# Nanobody variants against MJ0688

A loop methionine, met by the nanobody's CDR2, marks the site studied here on UPF0146 protein MJ0688 from Methanocaldococcus jannaschii. All structures and binding effects below are inferred by computation, and none is measured.

Target sequence: MNVKIIVEFIKKFAEENNCKKIAEIGIGFKFDVARELSKYFDLIAIDINEKAIEKAKLLGLNAYKDDLFNPNISLYKNIDLIYSIRPPRDLQPYILDLSKKVNANLIIRPLLNEMPIKELKLKNYKGEVFYIKEKQI

Starting nanobody: QVQLVESGGGLVQAGGSLRLSCAASGFTFSSYAMLWYRQAPGKQRELVAAITSGGETRYADFVEGRFTISRGNAKNTVYLQMNSLSVEDTAVYYCAKMTTTEGYDDTYYWGQGTQVTVSS

In silico complex, binder last:
Amino acid sequence: MNVKIIVEFIKKFAEENNCKKIAEIGIGFKFDVARELSKYFDLIAIDINEKAIEKAKLLGLNAYKDDLFNPNISLYKNIDLIYSIRPPRDLQPYILDLSKKVNANLIIRPLLNEMPIKELKLKNYKGEVFYIKEKQI
Amino acid sequence: QVQLVESGGGLVQAGGSLRLSCAASGFTFSSYAMLWYRQAPGKQRELVAAITSGGETRYADFVEGRFTISRGNAKNTVYLQMNSLSVEDTAVYYCAKMTTTEGYDDTYYWGQGTQVTVSS
């Protein structure tokens, strides 16, 4: 996983779409992308694993526990961009549904063996593959 | 041992067509997604197309309907039909098989590649 290229793509996409508030869904224990992006955006980090959330908070991230199979929609009020790095395939339809409910842009950086939902547009960027949805105007 | 052998590349005029083939062995071909990547000199590799074991397809945006990925499971072969080729399609084309440990970054198995050269 190339953190520099992932940060670069998300930052470029967020700037092109005038995003101010962004959310990482499924952060787990890999905080490097969120820590870099939090320098530029109002970022929240989301995971169901309480230990991951505790570690994120110790590193200075605004982090919240949430179950995307039954999300707390109020956590995502005014979020302009949702992004998720290697989310499980089962979770992807729920992430997409959330992005539609809150009218947010969406970026998924998939796992190599998983085909993301076909509604998303495939982008190559400097050797990485991203799947995107822009919010409705 | 996994083997992927690409063929069908060559020199073609702009506007022309080529069909690439990738013969696969050493794994249960019908159970895996298969991919085509390309890499031009001095550029990063990029995904061109993917096909799942169930036949679902995905294409990079630059394909713009010009290419079609397909698979022949009885022949352990994945294909890339490339139409309306332009100079920007000049690259080495690689067949790839996803290999997998779920939940983490994975490696691909790669073929040796086949050169596609599009002349204006």
């Amino acid at each position: 996983m190339n953190v520099k290229i992932i940060v670069e793509f998300i930052k470029k996409f967020a700037e092109e779409n005038n995003c101010k508030k962004i959310a990482e869904i499924g952060i787990g224990f890999k905080f490097d992308v969120a820590r870099e992006l939090s320098k530029y955006f109002d970022l929240i980090a989301i995971d169901i694993n309480e230990k991951a959330i505790e570690k994120a908070k110790l590193l200075g991230l605004n982090a919240y526990k949430d179950d995307l199979f039954n999300p707390n929609i109020s956590l995502y009020k005014n979020i302009d961009l949702i992004y998720s790095i290697r989310p499980p395939r089962d979770l992807q339809p729920y992430i997409l549904d959330l992005s539609k409910k809150v009218n947010a842009n969406l970026i998924i950086r998939p796992l190599l063996n998983e085909m993301p939902i076909k509604e998303l547009k495939l982008k190559n960027y400097k050797g990485e593959v991203f799947y995107i949805k822009e919010k409705q105007i | 041992q996994v083997q992927l052998v690409e063929s069908g590349g060559g020199l073609v005029q702009a506007g022309g067509s080529l069909r690439l083939s990738c013969a696969a062995s050493g794994f249960t071909f019908s159970s895996y997604a298969m991919l085509w990547y390309r890499q031009a000199p001095g550029k990063q590799r990029e995904l061109v197309a993917a096909i799942t074991s169930g036949g679902e397809t995905r294409y990079a945006d630059f394909v713009e309907g010009r290419f079609t990925i397909s698979r022949g499971n009885a022949k352990n072969t994945v294909y890339l039909q490339m139409n309306s080729l332009s100079v920007e399609d000049t690259a080495v084309y690689y067949c790839a098989k996803m290999t997998t440990t779920e939940g983490y970054d994975d490696t691909y198995y790669w073929g040796q590649g086949t050169q596609v050269t599009v002349s204006s």

Numbering is sequential along each chain and follows no antibody scheme. At the start, CDR2 covers target M115, CDR3 meets target R86, L112 and N113, and the framework lies along the target strand from L122 to N124. Every swap is in the nanobody, and each mutant is compared with the working design, the best sequence so far.

## CDR3 and CDR2 around target L112 to M115

The first mutant is M98D+D105F. In CDR3, M98 rests against target L112 and N113, while D105 forms a salt bridge with target R86. The mutant is predicted to bind far worse, and the start remains the working design. The model cannot place it reliably, so its contacts are unknown. Removing the charge that pairs with R86 and shortening residue 98 are both plausible costs.

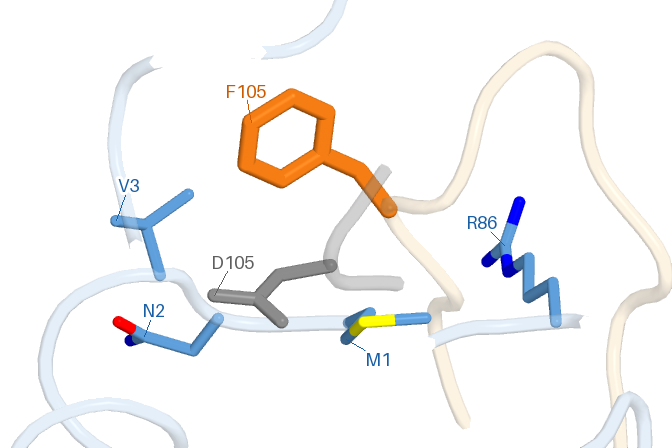
D105F near target M1, N2, V3 and R86, with the old binder overlaid on the new pose, the old side chain gray, the new one orange and target residues blue. These views use one predicted model apiece and draw its polar contacts as dashes; the text follows the consensus of the predictions, so the two can differ.

T52Y+M98E changes CDR2's T52, which touches target M115, and the same methionine beside target L112 and N113. The modelled interaction gets stronger, and both swaps are carried forward. In a shifted pose, Y52 spreads over target E114, M115 and P116, and E98 hydrogen bonds to the backbone of target L112 and N113. Binder A33 also gains a backbone hydrogen bond to N113. A broad ring and a long hydrogen bond acceptor may both suit this loop, but their contributions cannot be separated.

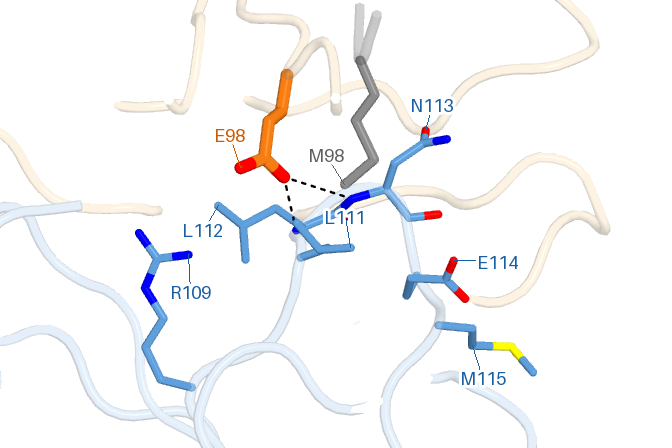
M98E beside target R109 and the loop from L111 to M115.

## CDR1 and CDR2 along target L112 to K118

L35S+R58G replaces L35 in CDR1, which contacts target L112, and R58 in CDR2, which lies against target P116 and K118 and hydrogen bonds to the P116 backbone. The calculation strongly disfavors this mutant. The pose moves, S35 has no lasting contact, G58 only grazes target L122, and binder Y52 leaves target E114 and P116. Glycine cannot supply arginine's reach or side-chain hydrogen bond, which may explain the loss, although serine could contribute.

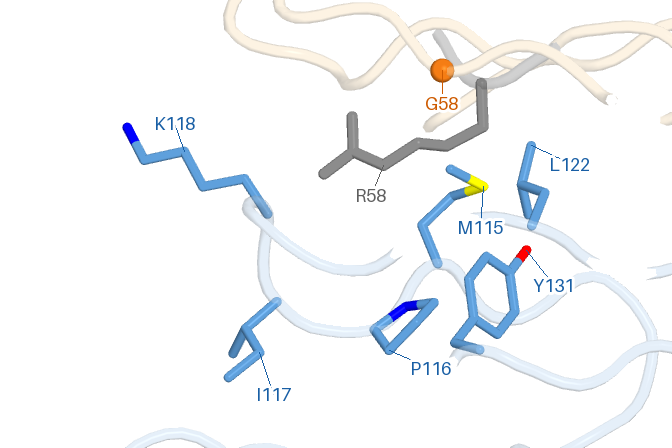
R58G with target M115 to K118, L122 and Y131.

L35A+R58Y puts a small nonpolar residue in place of the leucine on target L112 and a ring in place of the arginine on target P116 and K118. It scores far below the working design and is dropped. No dependable pose emerges. Bulk at 58 may be no substitute for arginine's chemistry, though the paired swap leaves this uncertain.

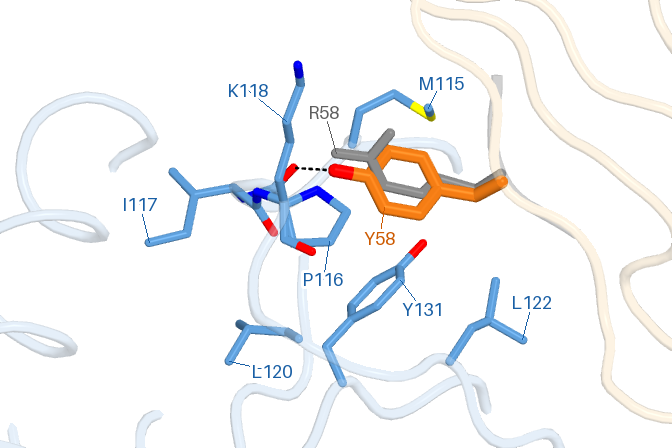
R58Y with target M115 to K118, L120, L122 and Y131.

Y32H+Y52N exchanges two tyrosines: Y32 in CDR1, against target N113, and Y52, across target E114 to P116. Predicted binding is about unchanged, and the working design keeps both tyrosines. H32 only brushes N113, while N52 touches N113 and M115. The backbones of binder S31 and S53 gain hydrogen bonds to N113, so new polar contacts may offset the lost aromatic packing.

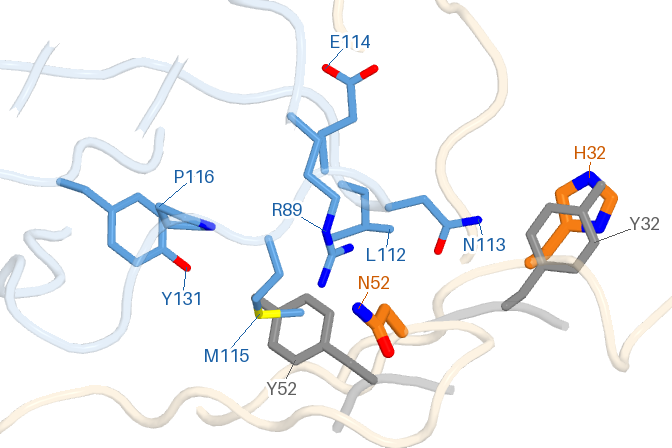
Y32H+Y52N with target R89, L112 to P116 and Y131.

## CDR1 and CDR3 facing target L111 and L112

L35G+T100Y removes the leucine side chain on target L112 and enlarges a CDR3 threonine that scarcely reaches target L111. By the model, this mutant is slightly more likely to bind, and it becomes the working design. Y100 now lies against L111, while G35 keeps only marginal contact with L112. The added ring may repay the lost leucine contact, but neither swap is tested alone. A large side chain at 35 appears dispensable, which points toward R58 in the earlier paired losses.

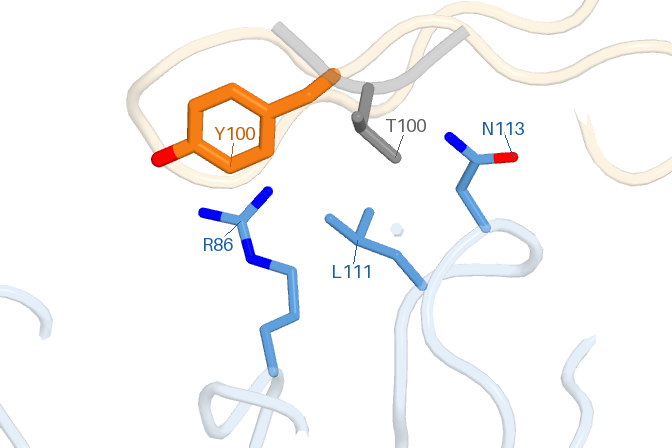
T100Y beside target R86, L111 and N113.

K97R alters a lysine at the base of CDR3 that makes no consistent target contact. The modelled interaction gets weaker, and lysine stays. R97 just reaches target L112, and new contacts appear elsewhere, including binder A33 with L112 and binder Y52 with target N113. These gains do not explain the decline.

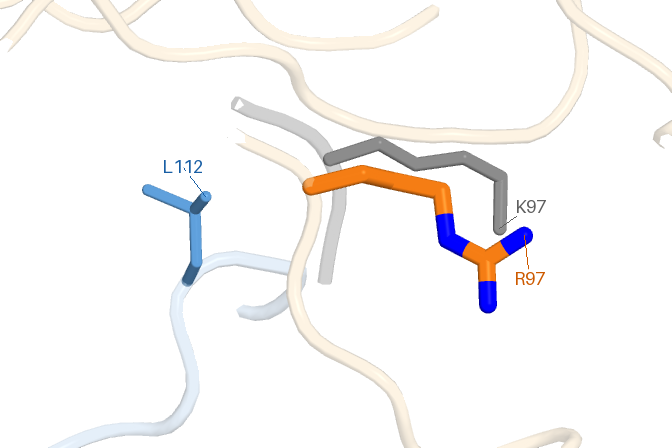
K97R near target L112.

## CDR2 near target K118, with CDR3 position 100

In E56M+Y100T, the outgoing CDR2 glutamate touches target M115 and forms a salt bridge with target K118, while the outgoing tyrosine rests on target L111. The mutant is predicted to bind far worse and is set aside. Its placement is too uncertain to assign contacts. Methionine cannot pair with the lysine's charge, and threonine offers less surface than tyrosine, so either swap could be costly.

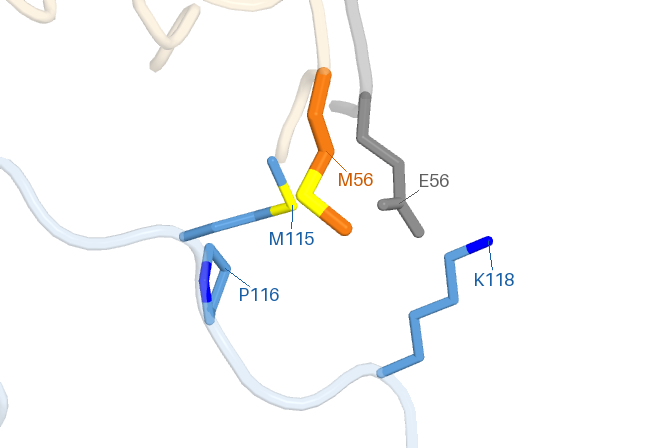
E56M with target M115, P116 and K118.

R58Q+Y100T combines the same reversion beside target L111 with a change to the arginine that holds target P116 and K118. This mutant scores far below the working design, which is retained. Q58 touches target P116 and L122 and hydrogen bonds to target Y131, while T100 contacts L111 and hydrogen bonds to target N113. These bonds may not make up for those lost between residue 58 and the P116 backbone and between binder A33 and N113. Because this mutant and the previous one share Y100T, neither isolates its CDR2 swap.

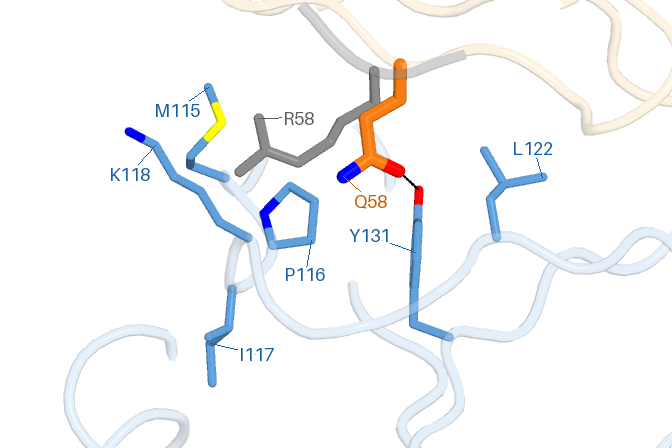
R58Q with target M115 to K118, L122 and Y131.

## The base of CDR3

K97P puts proline in place of the lysine, which has no stable partner on the target. The calculation strongly disfavors the swap, and it is not kept. P97 makes only glancing contact with target N113. The pose shifts, and binder A33 loses its hydrogen bond to N113, while binder E46 and E56 leave target N124 and M115, respectively. Proline restricts the backbone and lacks an amide hydrogen, so it may distort the base of the loop.

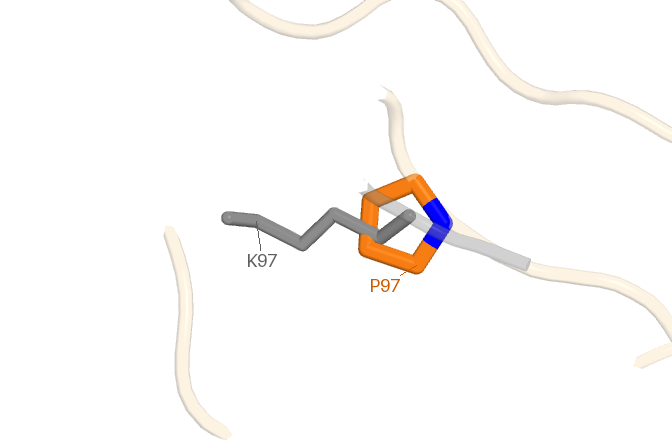
K97P with the old binder overlaid on the new pose and no target residue near enough to draw.

K97T replaces the same uncontacted lysine with a short, neutral, branched residue. The modelled interaction gets much stronger, and T97 enters the working design. The threonine itself only skims target L112, but binder A33 now packs against L112 and binder Y108 hydrogen bonds to its backbone. Binder E98 gives up its packing on L112, and binder D106 its salt bridge with target R109. The benefit is probably indirect: threonine may seat the neighboring residues in a way that lysine, arginine and proline do not.

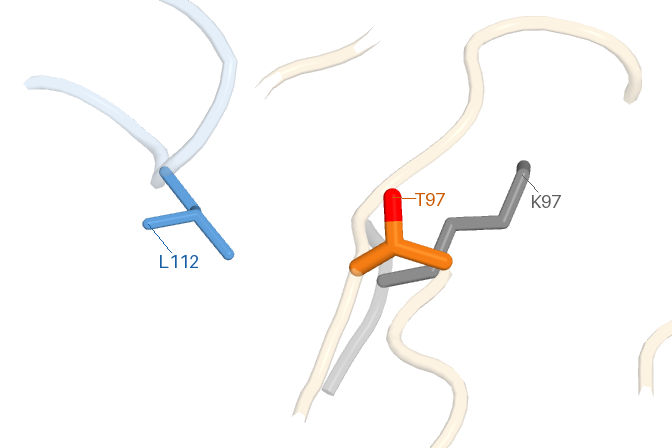
K97T near target L112.

## CDR2 at target M115

E56Q removes the charge but keeps the approximate shape of a glutamate that now contacts only target M115. By the model, the mutant is far less likely to bind, so glutamate stays. Q56 still touches M115, but binder R58 loses target K118 and its bond to the P116 backbone, engaging target L120 and Y131 instead. The negative charge may help hold that arginine in position.

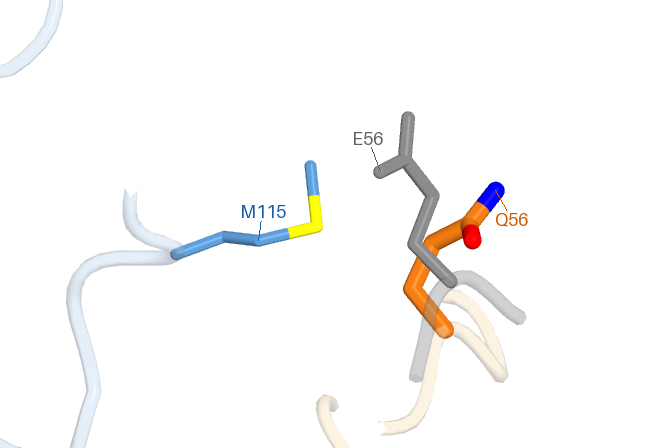
E56Q beside target M115.

## CDR1 at target L112 and N113

A33V enlarges a CDR1 alanine that sits against target L112 and N113 and hydrogen bonds to N113 through its backbone. The mutant is predicted to bind far worse and is discarded. V33 keeps these contacts, yet binder L47 leaves target L122, and binder D61 loses its salt bridge with target K123. The added bulk may nudge the framework away from the target strand.

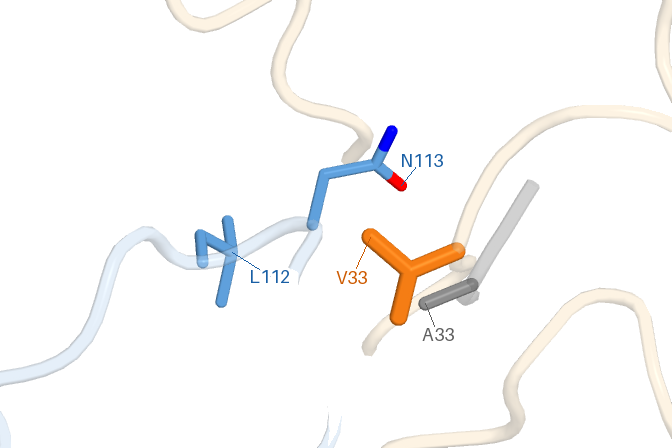
A33V against target L112 and N113.

A33T places a branched polar side chain at the same alanine, against target L112 and N113. It scores far below the working design, and alanine is retained. T33 adds a hydrogen bond to the L112 backbone, but binder D61 again loses target K123, and binder E98 loses target L111 and its bond to the N113 backbone. Since valine and threonine fare alike, size or branching is a likelier cause than polarity.

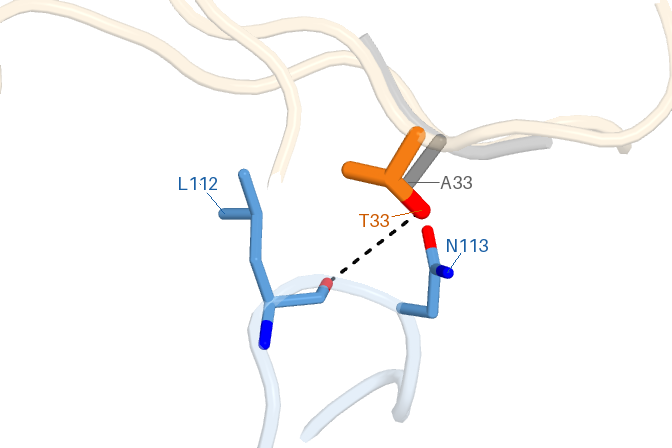
A33T against target L112 and N113.

## The whole interface

The best design overall carries L35G+T52Y+K97T+M98E+T100Y. It is predicted to bind far better than the start, and its interface is modelled with confidence.

Final nanobody: QVQLVESGGGLVQAGGSLRLSCAASGFTFSSYAMGWYRQAPGKQRELVAAIYSGGETRYADFVEGRFTISRGNAKNTVYLQMNSLSVEDTAVYYCATETYTEGYDDTYYWGQGTQVTVSS

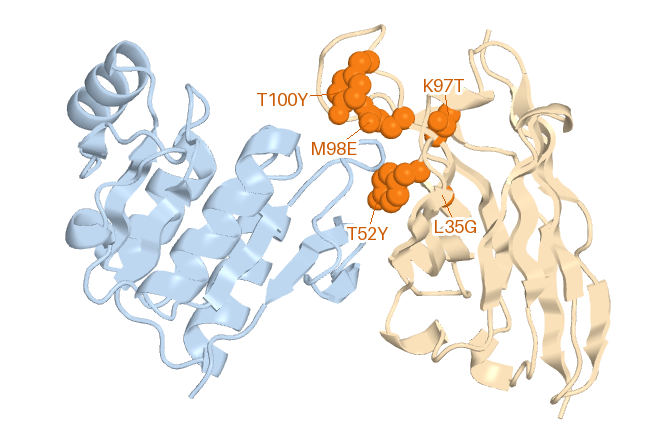
The final complex, with the target pale blue, the binder pale orange and side chains that differ from the start shown as orange spheres.

The predictions favor a binder that fits closely around the target loop from L111 to P116 and hydrogen bonds to its backbone, here through E98, Y108 and R58. They favor a small alanine at binder position 33, threonine at 97, and a negatively charged E56 beside R58. Binder Y52 covers target M115 and P116, and binder Y100 now hydrogen bonds to target E114. Both tyrosines arrive in paired swaps, and asparagine at 52 does about as well alongside H32.

Around this core, binder D105 pairs with target K30 and R86. In the framework, nonpolar L47 covers target L122 and V129, and acidic D61 pairs with target K123, though neither position is varied. The calculations argue against branched residues at 33, a neutral amide at 56, and proline or long basic residues at 97. On the less direct evidence of paired swaps, they also favor leaving R58 and D105 in place.